# Fitting a helical minibinder to ALG13

This site on *Caenorhabditis* ALG13, a UDP-N-acetylglucosamine transferase subunit, mixes exposed hydrocarbon with acidic and basic side chains. A binder has to cover the greasy surface while leaving the charged groups either hydrated or suitably paired. Ours is a 71-residue minibinder that meets the site with two helices.

Each design below makes one substitution in the incumbent, the best design so far. All structures and binding effects here are computed predictions rather than measurements.

Target sequence: MTCFVTVGTTLFEDLINKVLSEDCLTNLKKIGVKKVRLQIGKGNFEQEVVDRVFGGVAADEGSASLEGLEIDYYRFKPSISEDMADAFVVIGHAGAGTCLEVLALHLPFITVTNDKLMDNHQAELAIQLSDDGYLLQCTPTTLPEMILKEELFSLRQFAAPNKKFLAEHIKEMVGIKSES

Starting binder: SKEKYAIVLDALTEQMNIAGKENLDMINLALSEPDRFTHQQKSDRLKELISKYVMIVGLYNWFLAKYERAN

A model of the two together, with the target as the first chain:
Amino acid sequence: MTCFVTVGTTLFEDLINKVLSEDCLTNLKKIGVKKVRLQIGKGNFEQEVVDRVFGGVAADEGSASLEGLEIDYYRFKPSISEDMADAFVVIGHAGAGTCLEVLALHLPFITVTNDKLMDNHQAELAIQLSDDGYLLQCTPTTLPEMILKEELFSLRQFAAPNKKFLAEHIKEMVGIKSES
Amino acid sequence: SKEKYAIVLDALTEQMNIAGKENLDMINLALSEPDRFTHQQKSDRLKELISKYVMIVGLYNWFLAKYERAN
Repeated sequence: MTCFVTVGTTLFEDLINKVLSEDCLTNLKKIGVKKVRLQIGKGNFEQEVVDRVFGGVAADEGSASLEGLEIDYYRFKPSISEDMADAFVVIGHAGAGTCLEVLALHLPFITVTNDKLMDNHQAELAIQLSDDGYLLQCTPTTLPEMILKEELFSLRQFAAPNKKFLAEHIKEMVGIKSES
Repeated sequence: SKEKYAIVLDALTEQMNIAGKENLDMINLALSEPDRFTHQQKSDRLKELISKYVMIVGLYNWFLAKYERAN
């Protein structure tokens, strides 16, 4: 069972470092995680994480085994959709695009707010979805306890409208017309 | 809060525009390199697009109802 961690295109070093803290890794193991995969973007791990988790090797991508967990990371892929679809749980930045993708897959989701960003209007969708019970929302400081929340595996699943009728509407908007 | 729902509606509109631009870029790539994608890859990408747009429309209507009820 894989925990997928993503920062999208944002710089969010507090998230990628906090997820690899001893308390987060302990709690991830408690919920049944066997692998942690991180999409880290432009951020870097702190030296303490590099030394403890990656044997002192800092690179643009890497992997390790630590106390029964497999851990790997990369900066960017053309698409993160396969890593999302393979996930048992997602921990991510509070960006609207990430929220939409995880909700479409009906995955357990913890959004982490970047408390170093003032006026984080992009996070408002995540906050409102958390208020409605579709995902959990926290900060890097509260992430360890949020991992253990029982609600993580009983979140609401958003009921999307009929895909066939919407697909026909989108085709008409793009200029692909049919006679009917 | 009406203001917070309006912020959400604006973000969802932006996501629709981003998805549209990403889809156009993929179509242009497929046209310029016609052997780049298999039938299965084309089908999977269409499913992804439809799922994203369906989710955005559903969420937009959900929060539009909240916005209209807010003071």

## 1. K4D

Binder K4, in the first helix, lies against target E124. Relative to the incumbent, K4D is predicted to strongly disfavor complex formation. The variant cannot be placed reliably, but an aspartate beside that glutamate would plausibly be repelled. We keep the lysine.

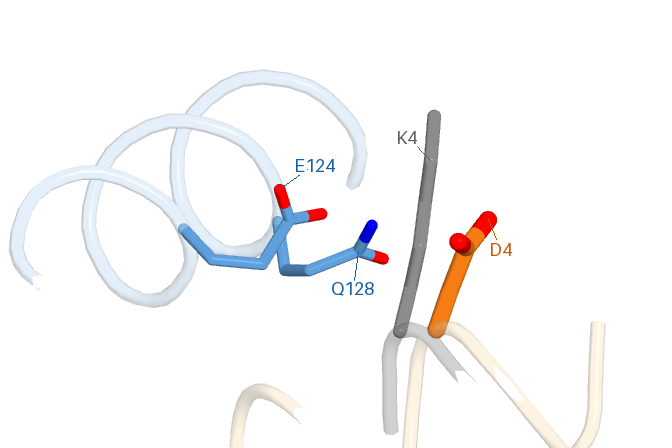
K4D laid onto the earlier pose near target E124 and Q128, with the old side chain gray, the new one orange and target residues blue. Throughout, dashed lines are the polar contacts of just the one model drawn; the text follows the consensus of the predictions, so the two can differ.

## 2. K66N

In the second helix, binder K66 forms a salt bridge with target D132. In the calculations, K66N weakens binding severely. No trustworthy pose emerges, though a short, neutral amide could hardly replace that ion pair. The starting design stands.

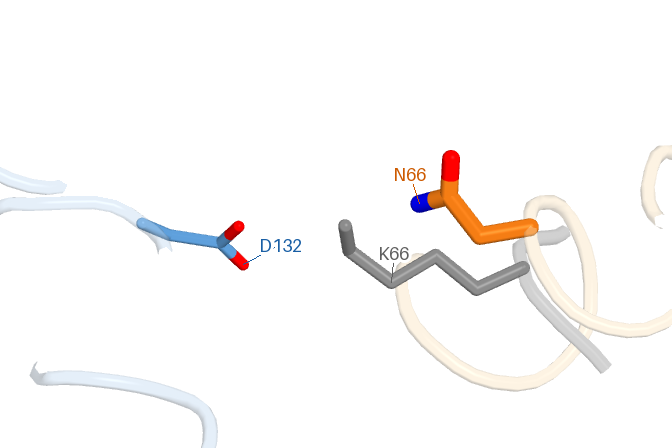
K66N overlaid on the earlier pose, with target D132.

## 3. I56K

Binder I56 rests on target L100. Predicted engagement by the I56K variant wanes, so isoleucine stays. The new binding geometry is uncertain; I suspect that holding a charged amine against leucine costs hydration and returns little.

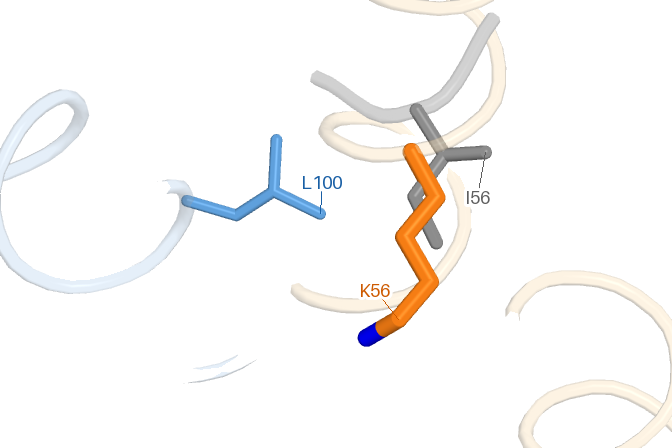
I56K beside target L100.

## 4. M55F

Binder M55 covers a hydrophobic patch of target L100, L103, A104 and F158. When you put M55F into the binder, predicted affinity holds. The ring touches the same residues, but the pose shifts: binder L12 reaches target L100, among other gains, while binder W62 loses its hydrogen bond to target D132. These changes may cancel, and methionine remains.

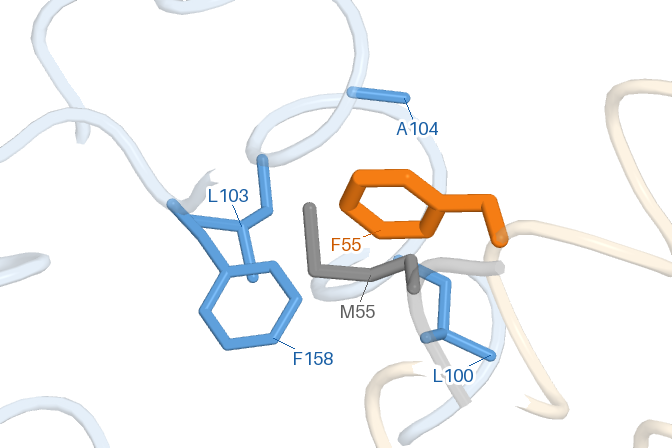
M55F among target L100, L103, A104 and F158.

## 5. S51Y

Binder S51, in the second helix, only grazes target K163. S51Y is modelled as binding-neutral and is not kept. Tyrosine meets target A104 and A160 and hydrogen-bonds to target H106. The binder also shifts, gaining some contacts and losing others, which may offset what the ring adds.

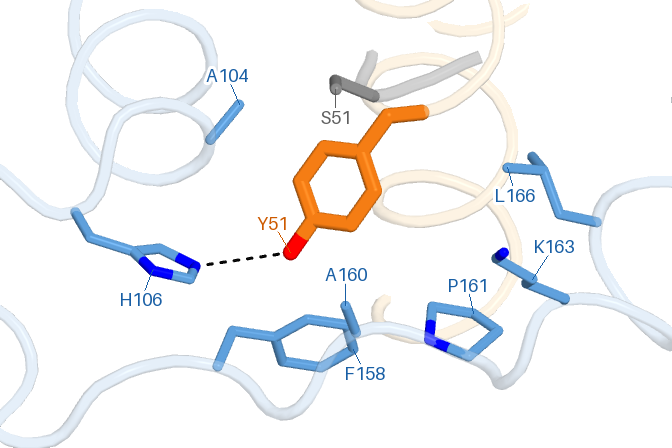
S51Y with surrounding target residues, including A104, H106, A160 and K163.

## 6. K47D

Binder K47, a turn earlier, has no consistent partner on the target. Against the incumbent, K47D is predicted to strongly favor complex formation. Aspartate forms salt bridges with target K163 and K171, so reversing the charge probably turns repulsion into attraction. On the first helix, binder I27 now reaches target I170, and binder A30 and L31 reach target V174. This design becomes the incumbent.

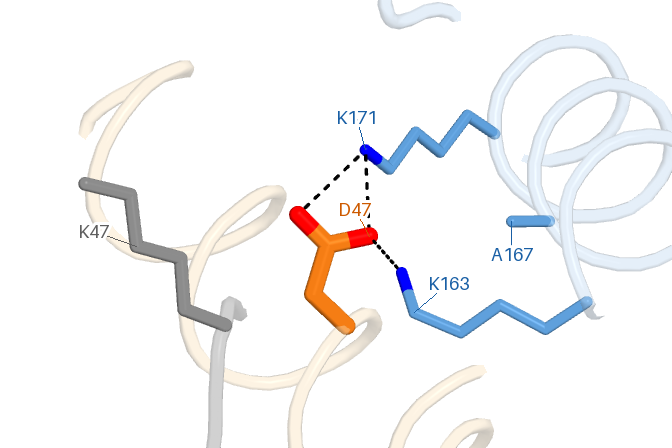
K47D with target K163, A167 and K171.

## 7. K66N with D47 present

Binder K66 still pairs with target D132 in the new incumbent. Here K66N is computed to weaken binding sharply. Asparagine makes no lasting contact, and binder W62 also loses its hydrogen bond to target D132. The ion pairs at binder D47 apparently cannot make up for this loss, so lysine stays.

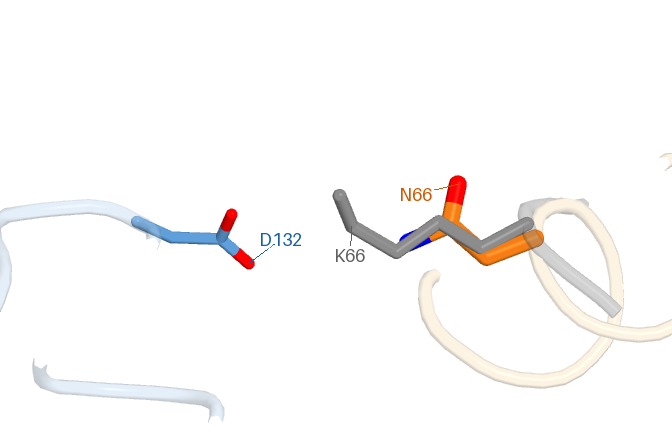
K66N in the D47 background, with target D132.

## 8. L59V

Binder L59, in the second helix, sits against target L103 and F158. Modelled engagement by the L59V variant intensifies, and it becomes the incumbent. Valine keeps target F158 and trades L103 for L100, while binder F63 regains a contact with target L125 that was lost with K47D. The shorter side chain may let the helix settle more comfortably.

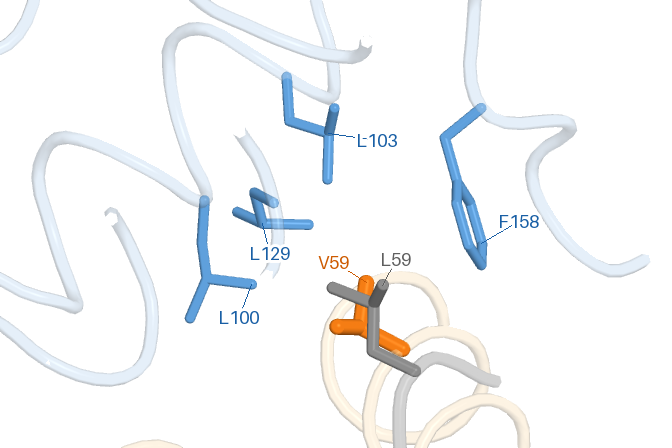
L59V amid target L100, L103, L129 and F158.

## 9. L31V

Binder L31, late in the first helix, touches target V174. With L31V in place, predicted affinity is about the same. Valine reaches the same partner, suggesting that leucine's extra length is dispensable. The incumbent is unchanged.

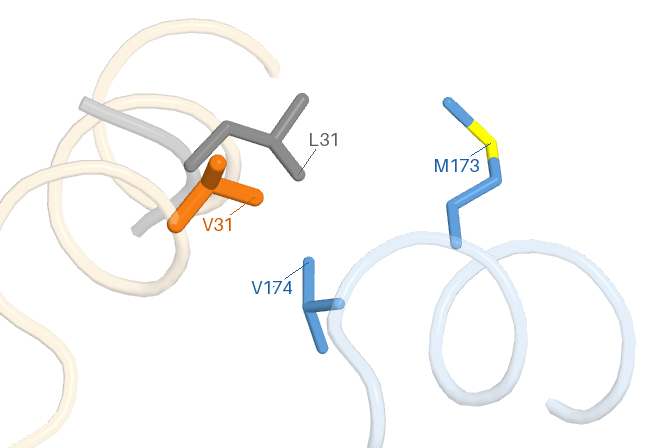
L31V near target M173 and V174.

## 10. I27M

Binder I27 leans on target I170 and V174. For this binder, I27M is predicted to be neutral. Methionine extends to target M173 as well, but binder A30 loses target V174, perhaps making an even exchange. Isoleucine is retained.

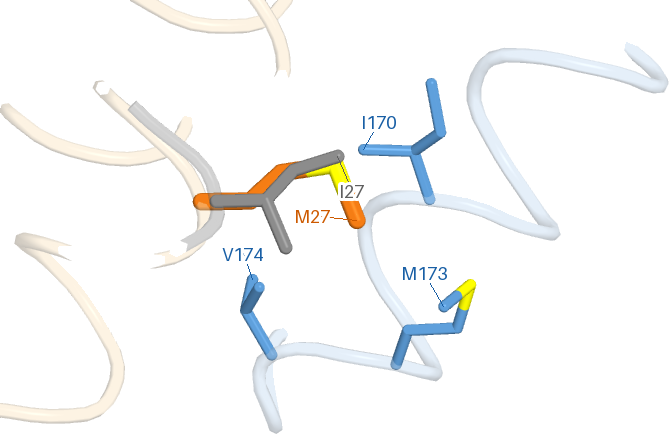
I27M with target I170, M173 and V174.

## 11. V8R

Binder V8 nestles among target E124, L125 and Q128. Compared with the incumbent, V8R heavily disfavors the modelled complex and is dropped. Arginine forms no salt bridge with the glutamate, turning instead to target H121 and Q122 and hydrogen-bonding to the histidine. Binder I7, L12 and Q15 each lose contact with a target partner, so the long, charged chain probably disturbs the seating of the first helix.

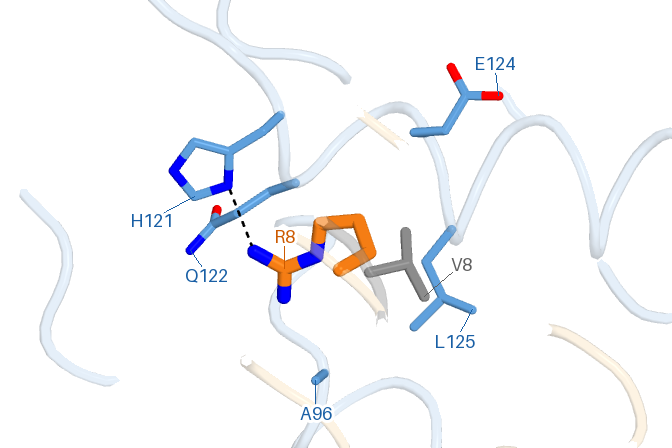
V8R with the old binder laid onto the new pose, showing target A96, H121, Q122, E124 and L125.

## 12. W62Y

Binder W62 hydrogen-bonds to target D132 and lies against F158. The calculations predict that W62Y strengthens binding. Tyrosine preserves both interactions and adds target Y134, which tryptophan touches in the starting design but not in the incumbent. The smaller ring may fit this aromatic corner better while still satisfying the carboxylate. We carry it forward with D47 and V59.

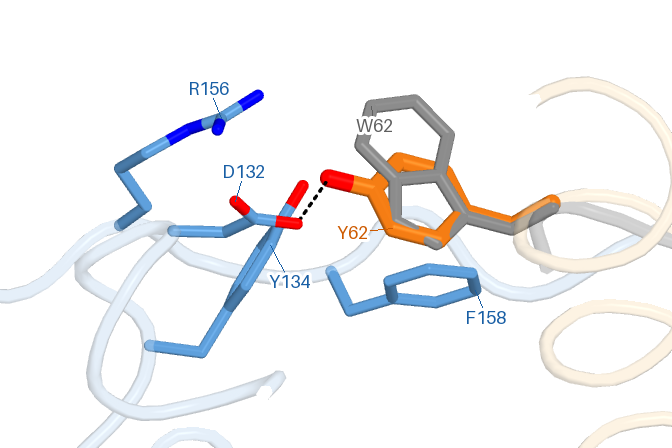
W62Y with target D132, Y134, R156 and F158.

## 13. H39D

Binder H39, early in the second helix, contacts I176 in a target loop. Predicted engagement by the H39D variant persists essentially unchanged. Aspartate scarcely reaches the isoleucine, so this peripheral contact seems to contribute little. Histidine stays.

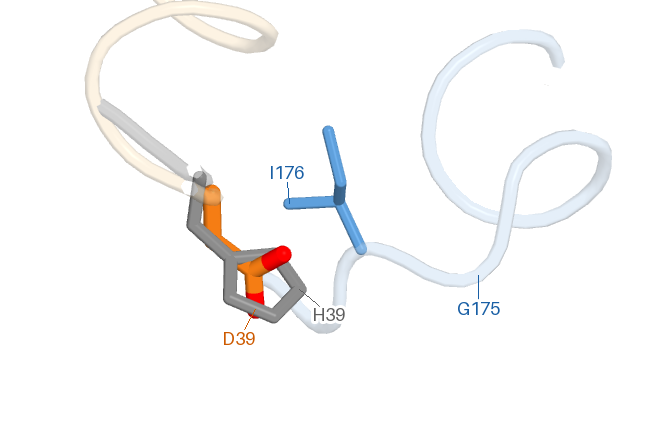
H39D near target G175 and I176.

## 14. M55I

In the incumbent, binder M55 touches target L103, A104, F158 and A160. When you introduce M55I, computed affinity holds, and the incumbent stands. Isoleucine gives up target L103 but keeps the rest. Taken with M55F, this suggests that the patch accepts several hydrophobic shapes.

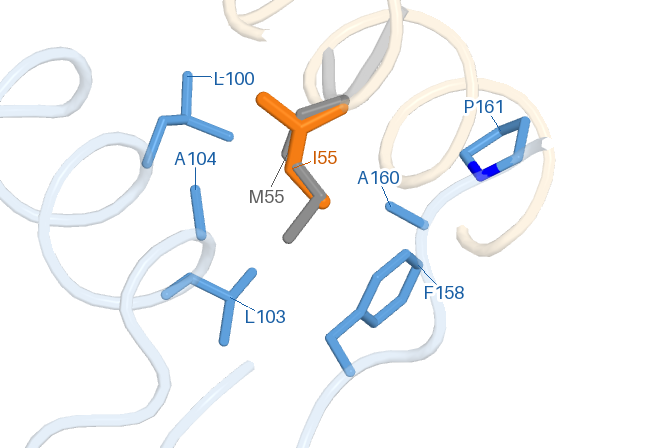
M55I with nearby target residues, including L103, A104, F158 and A160.

## 15. A30V

Binder A30 rests against target V174. A30V is expected to be binding-neutral and is not adopted. Valine finds no further partner, which may be why its added bulk earns nothing.

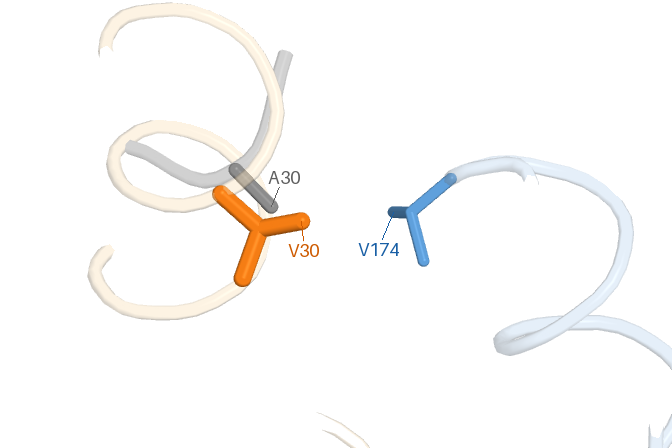
A30V beside target V174.

## 16. I50V

Binder I50 lies along a target helix, touching K163, L166, A167 and I170. Relative to the incumbent, I50V seems to leave predicted complex formation unaffected. Valine loses target I170, while distant binder K4 gains a salt bridge to target E124. The contacts do not tell us whether these changes cancel or are both minor. We keep isoleucine.

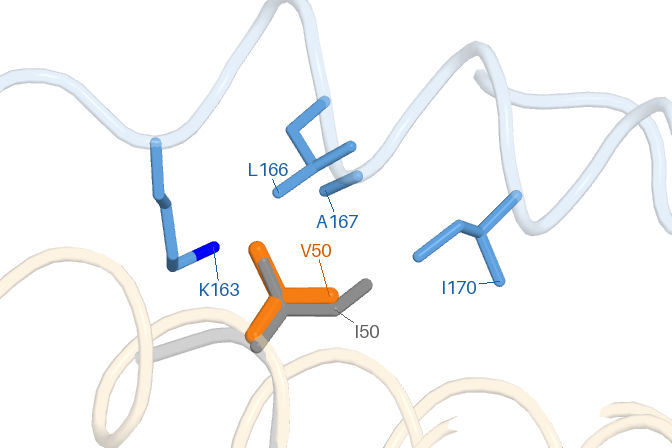
I50V with target K163, L166, A167 and I170.

## 17. L46F

Binder L46, in the second helix, meets target I170. In the calculations, L46F leaves binding about the same. Phenylalanine also spans target V174 and I176, and the contacts alone do not explain why the wider coverage brings no benefit. Leucine remains.

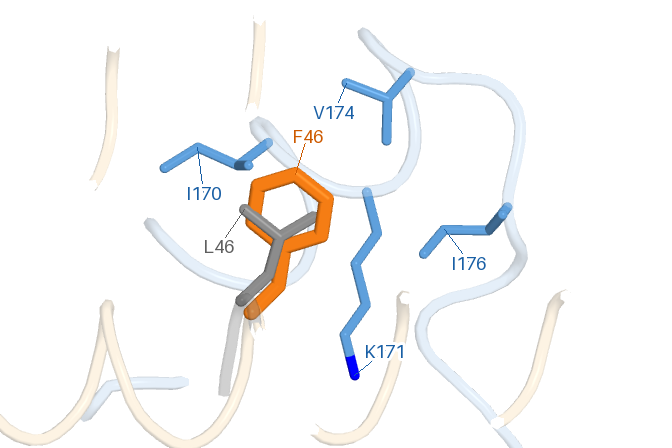
L46F with target I170, K171, V174 and I176.

## 18. H39S

Binder H39 still rests on target I176. Modelled engagement by the H39S variant stays level, and the incumbent is kept. Serine, like aspartate, only brushes the isoleucine, supporting the idea that this contact is expendable.

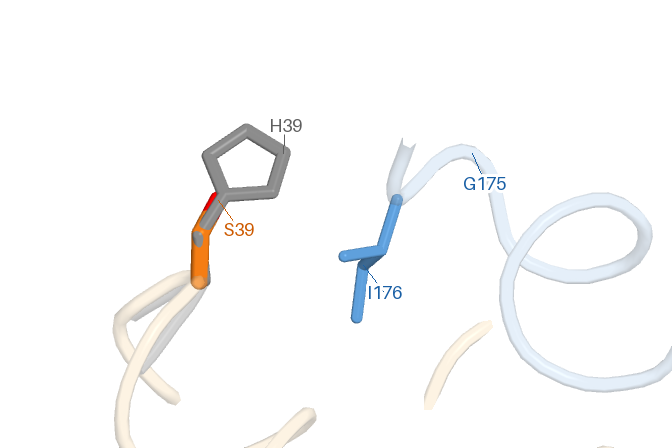
H39S near target G175 and I176.

## The best design and what ALG13 asks of a binder

The best design carries K47D, L59V and W62Y, and is predicted to bind far better than the start.

Final binder: SKEKYAIVLDALTEQMNIAGKENLDMINLALSEPDRFTHQQKSDRLDELISKYVMIVGVYNYFLAKYERAN

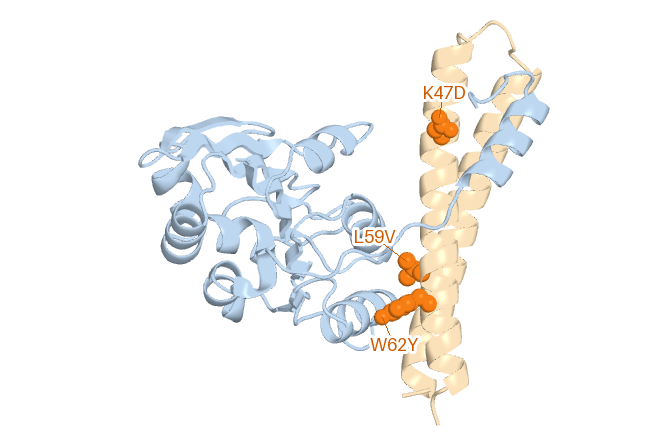
The final complex, with the target pale blue, the binder pale orange and side chains that differ from the start as orange spheres.

The predictions favor complementary charges at well-separated points on the binder's second helix: aspartate at 47 for target K163 and K171, and lysine at 66 for target D132. Between them, they favor hydrophobic side chains at binder 55, 56 and 59 over the surface around target L100, L103 and F158. Position 55 tolerates different shapes, whereas 59 does better with valine than leucine. At binder 62, tyrosine is preferred to tryptophan, combining a hydrogen bond to target D132 with packing against Y134 and F158.

On the first helix, the models favor lysine at binder 4 beside target E124, and compact valine at binder 8. They argue against an acid at 4, long cationic side chains at 8 or 56, lysine at 47, and loss of the charge at 66. The variants tried at binder 27, 30, 31, 39, 46, 50 and 51 make little predicted difference, even when they touch more of the target, so matching charge and local fit appears more useful here than adding bulk.